User: The target is a cytochrome c domain-containing protein from the Bacteroidota/Chlorobiota group, possibly just one domain of it. What site does this 72-residue minibinder face?

Target: MQPHHFSLRHPLIRISTTLLLCFFCPTCAEPAKDSASPDSVWLKGTSDEKFHTVARQLRGFDMAMMETAHRYTELYWAGRDGNWQYAKYQAEKIRTAIENGLQRRPKRAASAQTFLTFVLPEMLTAIEKQDSSLFWNRFGALTSTCNACHEAEKVAFINVAPPETRLSPAHLFK

Starting binder: MDLEAWVARRLQARGPSTYEEAEAALEEIEDELKALLAEELKKDPKMTPGEALRIIEDYEDLEDEILEEFKQ

Structure prediction before any mutation:
Amino acid sequence: MQPHHFSLRHPLIRISTTLLLCFFCPTCAEPAKDSASPDSVWLKGTSDEKFHTVARQLRGFDMAMMETAHRYTELYWAGRDGNWQYAKYQAEKIRTAIENGLQRRPKRAASAQTFLTFVLPEMLTAIEKQDSSLFWNRFGALTSTCNACHEAEKVAFINVAPPETRLSPAHLFK
Amino acid sequence: MDLEAWVARRLQARGPSTYEEAEAALEEIEDELKALLAEELKKDPKMTPGEALRIIEDYEDLEDEILEEFKQ
């Protein structure tokens, strides 16, 4: 903006008196009205353009799989700790992550159906029962079904296996 | 790889004229891409599974854009 000819403010004279006096006080700052004006710093254009920008930032199914991979690992360690509340949290978030990914990539729905409809609910049942033996049985089925979907989607070069090294900072609280 | 050029050539060779034809063609092209990436993972030590997934996701974004044009 080229002209800053607006006299924005009265000259401020501050007397440090120690040295100076300042009777000048800028008027109250403009109210912090968040005008969700048509544009923000990074979301610009029409509503359609803004939604397109947000959708691209969310990315697609690869982002859902990145979240799922993290949560699968946390679910494993929660099971090892007997931390059933954390296990439930992670398993529920796996469901949400995959459902969100399918919203972006609906043609994957058939490949994910067994996982979402049977395997994940049975995993959650084992967690709610706090049954370690059943948990590990259902975790095995969950792992196999992750890989079945990858086979059906012709990405079998991605193989899911239980973690060998615990890199998670999350531990059971005592 | 220039993914847009690679896809454009294969789509052009098939010549779809309807949304349904384009959808079928793009599914075949995606299968070809996945097969190509699976072979590159065996042969190219610089190719990682993460890179292959990123290429597939870029393809699916491009697929959405192409199909949107056939709806018009």

Advisor: The site spans target helices and loops, with basic Arg56, Arg59, Arg104, Arg105, Lys107, Arg108 and Lys154, acidic Asp62 and Glu153, and nonpolar residues including Met66, Phe157 and Ile158. Every structure and effect here is a computed prediction, with no lab measurement behind it.

User: Say whether Glu30→Ser with Lys34→Glu, in the binder's second helix, raises binding.

Advisor: It doesn't; it lowers predicted binding. Glu30 originally forms salt bridges with target Lys107 and Arg108, and Lys34 with target Glu153. The variant cannot be placed reliably, so losing those pairs is only a plausible cause. The starting design remains the current lead.

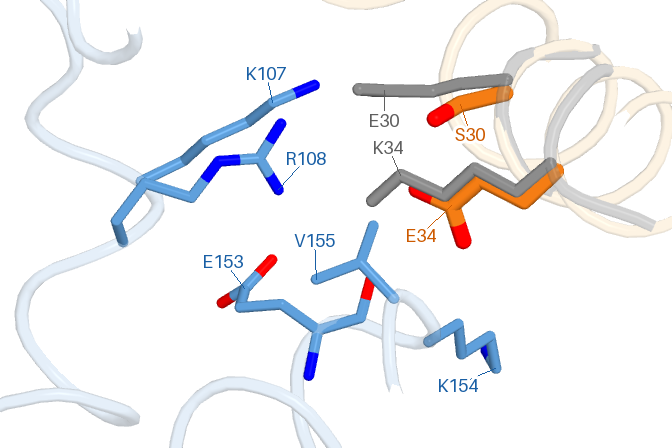
Glu30→Ser and Lys34→Glu, laid onto the earlier pose by target Lys107, Arg108 and Glu153, with old side chains gray, new ones orange and target residues blue. In every panel, a dashed line is a polar contact in that particular model; the text follows the consensus of the predictions, so the two can differ.

User: Would Ala38→Gly, Glu57→Asp and Asp64→Glu be worth keeping?

Advisor: Yes, predicted binding improves greatly, making this the current lead. In the third helix, the shorter Asp57 keeps its hydrogen bonds to the backbone of target Gly60 and Phe61 and its salt bridge to target Arg105, adding a backbone hydrogen bond with that arginine. Position 64 still pairs with Arg105, and position 38 still grazes target Phe157. No substitution can be credited alone.

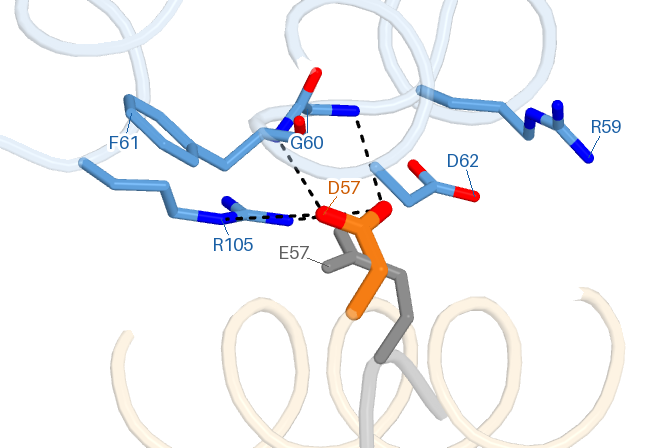
Glu57→Asp beside target Gly60, Phe61, Asp62 and Arg105.

User: Would Ile56→Asn with Glu65→Gln disrupt binding?

Advisor: Yes, modelled binding is severely disrupted. Neutral Gln65 loses the salt bridge to target Arg56, while position 56 trades light contact with target Val155 and Phe157 for a brush with Arg108. Lost charge and lost nonpolar surface may both matter.

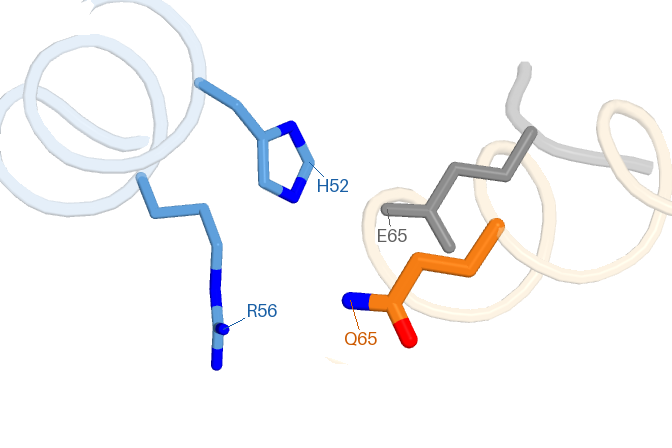
Glu65→Gln near target His52 and Arg56.

User: Is Glu60→Asp tolerated without loss of affinity?

Advisor: Yes, predicted affinity is about unchanged. The shorter third-helix acid keeps salt bridges to target Arg105 and Arg108 and adds one to Lys107, without evident benefit. The current lead keeps Glu60.

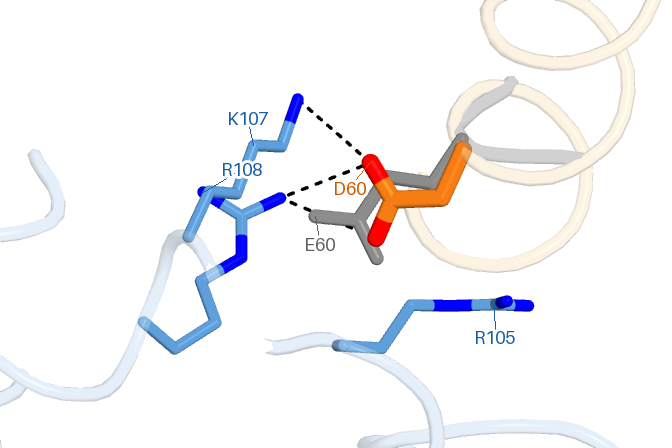
Glu60→Asp by target Arg105, Lys107 and Arg108, with the old binder laid onto the new pose.

User: Say whether Glu27→Asn, Glu30→Arg and Arg54→Gln raise binding.

Advisor: They don't; computed binding falls. Arg30 replaces two salt bridges with a positive charge near target Lys107, which may outweigh Gln54 relieving repulsion with target Arg59. Position 27 stays peripheral. The binder also shifts, and its Glu23 pairs with target Lys107.

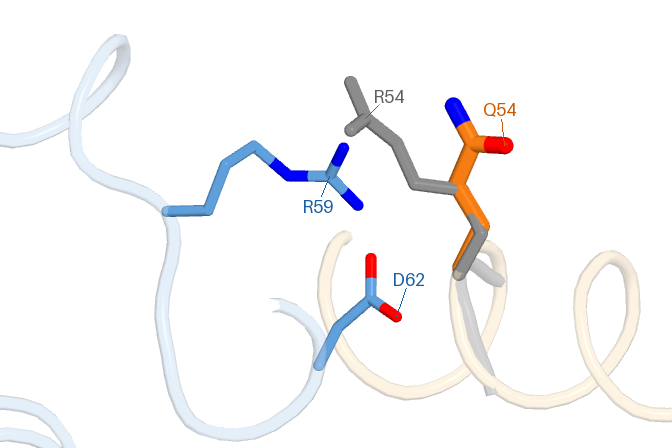
Arg54→Gln by target Arg59 and Asp62, with the old binder laid onto the new pose.

User: If Arg54→Phe were adopted, would it be worth keeping?

Advisor: Yes, predicted binding improves, and it joins the current lead. The third-helix arginine sits near target Arg59, a like charge; phenylalanine instead rests against target Arg59 and Met66 and makes a backbone hydrogen bond with the former. Binder Asp57 and Asp58 gain salt bridges to Arg59, although binder Ala52 loses contact with target Phe157. Exchanging repulsion for packing probably explains the gain.

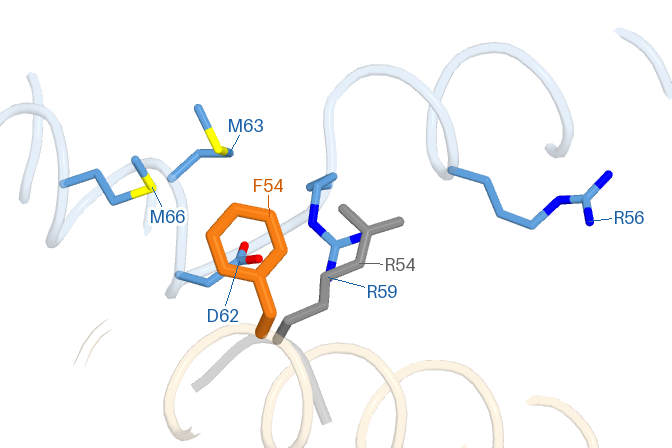
Arg54→Phe among target Arg59, Asp62, Met63 and Met66.

User: Would Leu37→His with Asp57→Asn disrupt binding?

Advisor: Yes, it is predicted to weaken. Asn57 gives up salt bridges to target Arg59 and Arg105 and the bond to target Phe61, but hydrogen-bonds to Gly60 and Arg105 and no longer repels target Asp62. Either residue at 37 only skims target Phe157, so the contacts don't settle the cause.

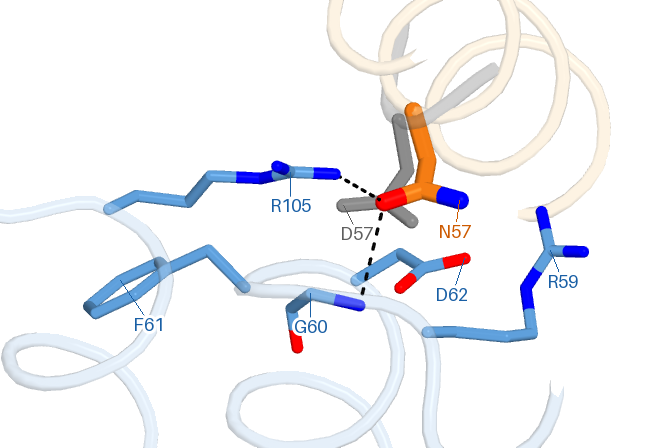
Asp57→Asn beside target Arg59, Gly60, Asp62 and Arg105.

User: Is Leu41→Val with Asp57→Asn tolerated?

Advisor: Yes, and predicted affinity even improves, so both enter the current lead. In the second helix, the smaller Val41 still lies against target Phe157, and binder Ala52 regains contact with that ring. Asn57 makes the same contacts as in the previous variant, suggesting that the accompanying substitutions separate the two outcomes. Ala52's contact returns in both, so it cannot explain the difference.

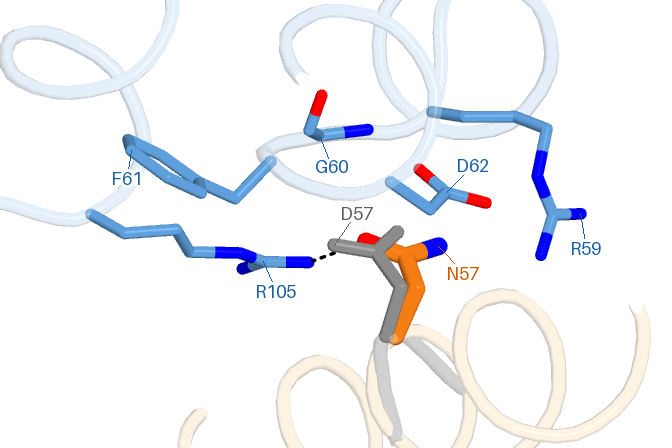
Asp57→Asn by target Arg59, Asp62 and Arg105, with the old binder laid onto the new pose.

User: Say whether Asn57→Asp with Glu60→Asp raises binding.

Advisor: It doesn't; modelled binding is flat, and neither is kept. Asp57 recovers salt bridges to target Arg59 and Arg105 but again sits near target Asp62, so attraction and repulsion may offset. Asp60 adds its bridge to target Lys107.

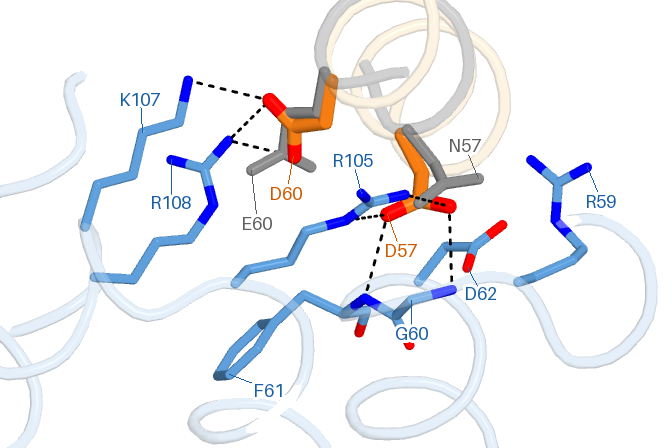
Asn57→Asp and Glu60→Asp near target Arg59, Asp62, Arg105, Lys107 and Arg108.

User: Would Glu51→Asp, Glu60→Asp and Phe70→Leu be worth keeping?

Advisor: Not especially; predicted binding barely changes. Positions 51 and 70 have no lasting target contact before or after. Asp60 picks up target Lys107, while binder Asn57 stops packing against target Arg59.

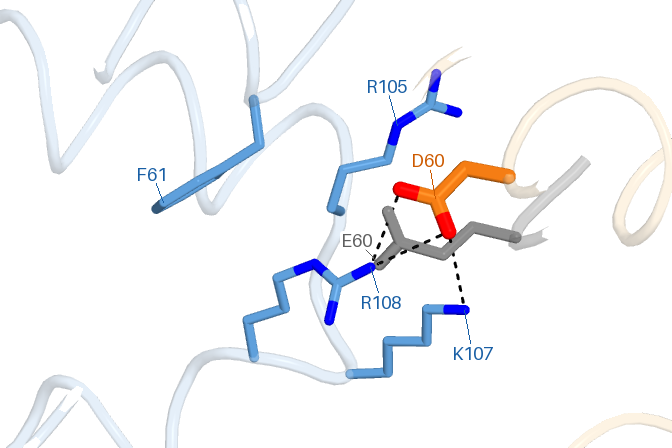
Glu60→Asp with target Phe61, Arg105, Lys107 and Arg108.

User: Would Ser17→Gly disrupt binding?

Advisor: No, modelled binding looks undisturbed. This loop position makes no consistent target contact with either residue, and serine stays.

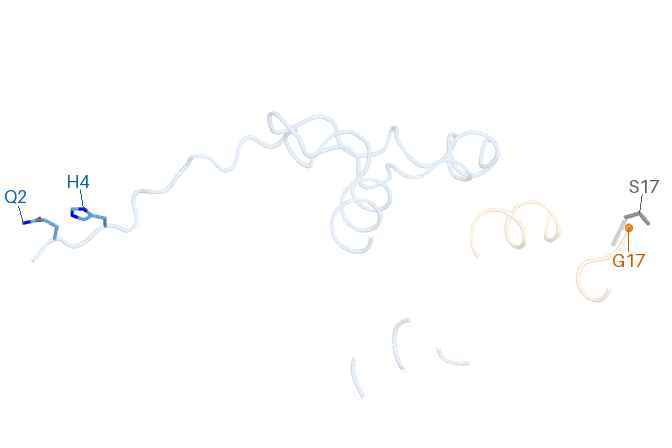
Ser17→Gly with target Gln2 and His4.

User: Are Glu4→Leu, Lys34→Thr and Glu69→Val tolerated?

Advisor: No, predicted affinity drops sharply. Thr34 still touches target Lys154 and Val155 but loses lysine's salt bridge and backbone hydrogen bond to target Glu153. Positions 4 and 69 lie outside the interface, making the short, neutral threonine the likeliest cause, though it isn't isolated.

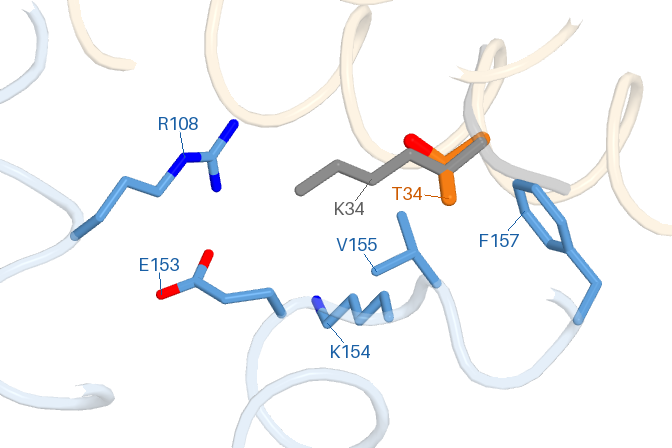
Lys34→Thr beside target Glu153, Lys154 and Val155.

User: Say whether Lys34→Arg, Val41→Ile and Glu64→Phe raise binding.

Advisor: They don't; predicted binding falls steeply. In the current lead, Lys34 pairs with target Glu153, Val41 meets target Phe157, and Glu64 bridges target Arg104 and Arg105. Phenylalanine cannot form those bridges, and the other two add bulk, but without a dependable pose the cause is unresolved.

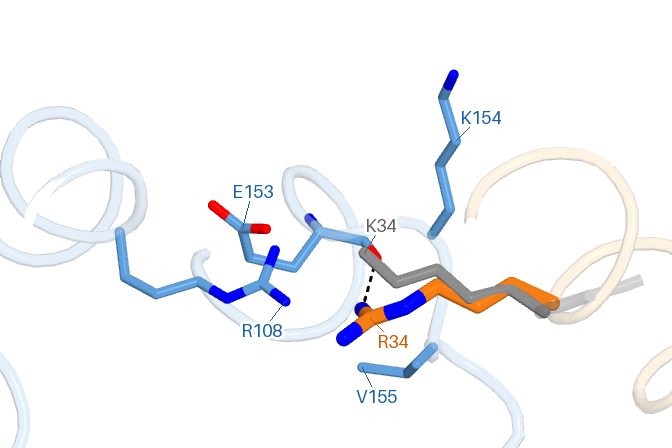
Lys34→Arg with target Arg108, Glu153, Lys154 and Val155.

User: If Glu23→Lys and Tyr59→Phe were adopted, would they be worth keeping?

Advisor: Not especially; computed binding hardly moves. Neither binder position steadily engages the target before or after, which probably explains why even a charge reversal is tolerated.

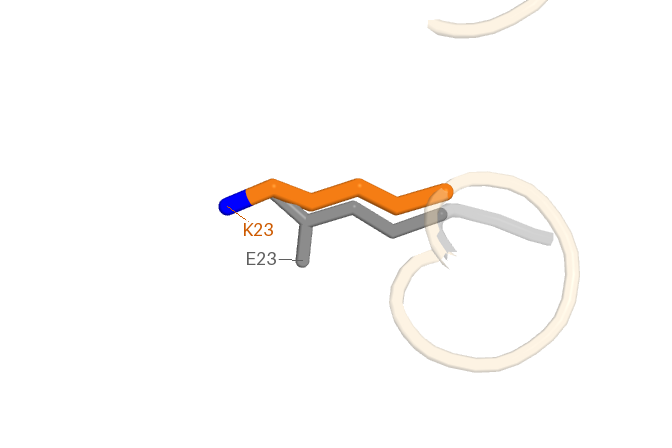
Glu23→Lys, with no target residue close enough to draw.

User: Would Glu60→Asp alone disrupt binding in the current lead?

Advisor: No, predicted binding holds. The bridge to target Lys107 again joins those to Arg105 and Arg108, while binder Asn57 loses its packing against target Arg59. Either acid seems adequate, and Glu60 stays.

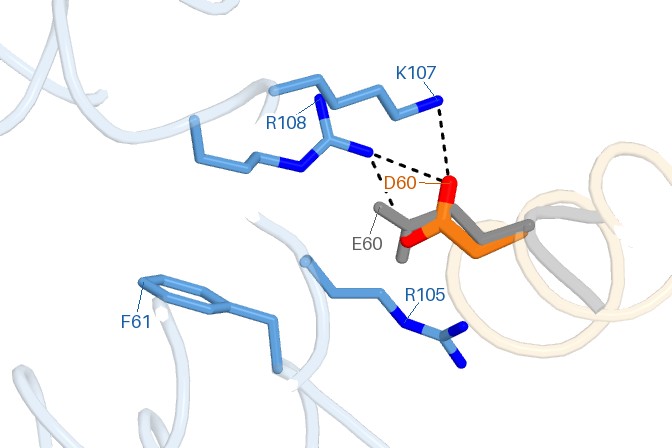
Glu60→Asp near target Phe61, Arg105, Lys107 and Arg108.

User: Is Gln12→Ala tolerated without loss of affinity?

Advisor: Yes, expected affinity is about the same. Neither side chain at this first-helix position holds a target contact, and the substitution isn't carried forward.

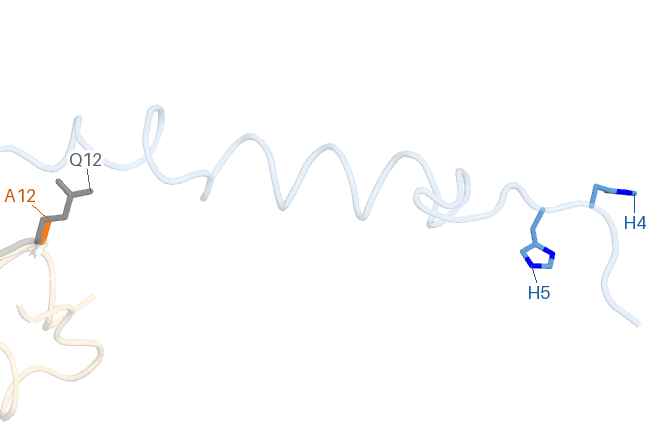
Gln12→Ala with target His4 and His5.

User: Say whether Leu37→Glu with Glu60→Met raises binding.

Advisor: It doesn't; modelled binding is much weaker. Met60 still lies against target Arg105 but forfeits the salt bridges to it and Arg108. Glu37, like leucine, only brushes target Phe157, but brings charge near that ring. Binder Glu30 also approaches like-charged target Glu153, and binder Asn57 trades packing against target Arg59 for a hydrogen bond to Asp62. Either substitution could be responsible.

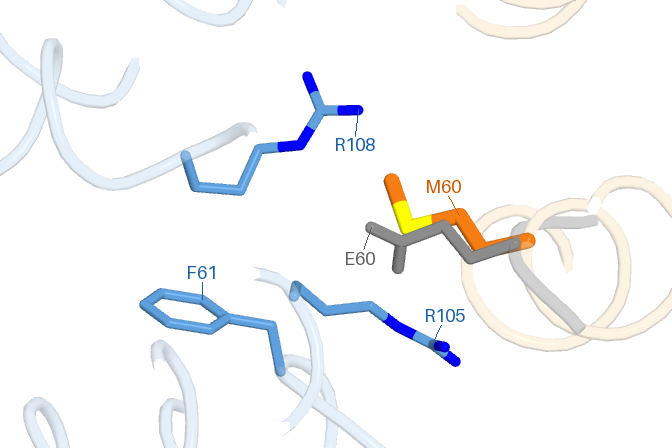
Glu60→Met beside target Phe61, Arg105 and Arg108.

User: Which design comes out best, and what does this target want?

Advisor: The best carries Ala38→Gly, Leu41→Val, Arg54→Phe, Glu57→Asn and Asp64→Glu. It is predicted to bind far better than the start, with a confidently modelled interface.

Final binder: MDLEAWVARRLQARGPSTYEEAEAALEEIEDELKALLGEEVKKDPKMTPGEALFIINDYEDLEEEILEEFKQ

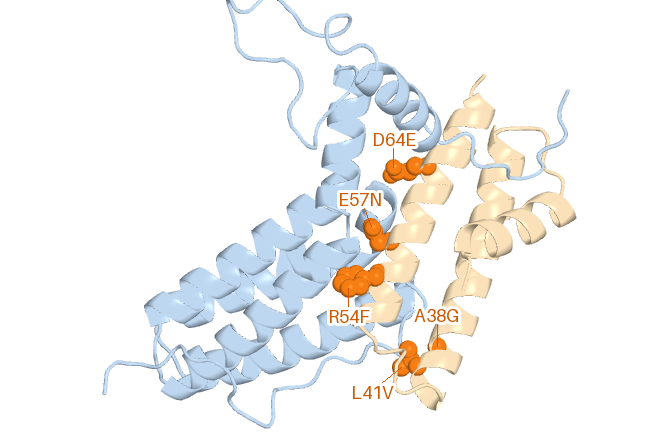
The final complex, with the target pale blue, the binder pale orange and side chains that differ from the start as orange spheres.

The predictions favor an acidic face on the binder's second and third helices. Binder Glu30, Glu60, Asp61, Glu63 and Glu64 meet the target cluster of Arg104, Arg105, Lys107 and Arg108, while binder Asp31, Asp58 and Glu65 pair with target Lys154, Arg59 and Arg56, respectively. Position 60 accepts either acid, and position 57 accepts Asn or Asp, both hydrogen-bonding to the target backbone. At 34, the favored residue is lysine, reaching target Glu153.

They also favor nonpolar packing beside those charges: binder Phe54 against target Met63 and Met66, binder Val41 and Ala52 against target Phe157, and binder Pro49 and Leu53 against target Ile158.

They argue against positive charge at binder positions 30 and 54. More tentatively, because those substitutions come in groups, they disfavor replacing Lys34, removing the acids at 30, 60, 64 or 65, and making Leu37 or Ile56 polar. Variants that change only positions outside the interface offer no predicted gain.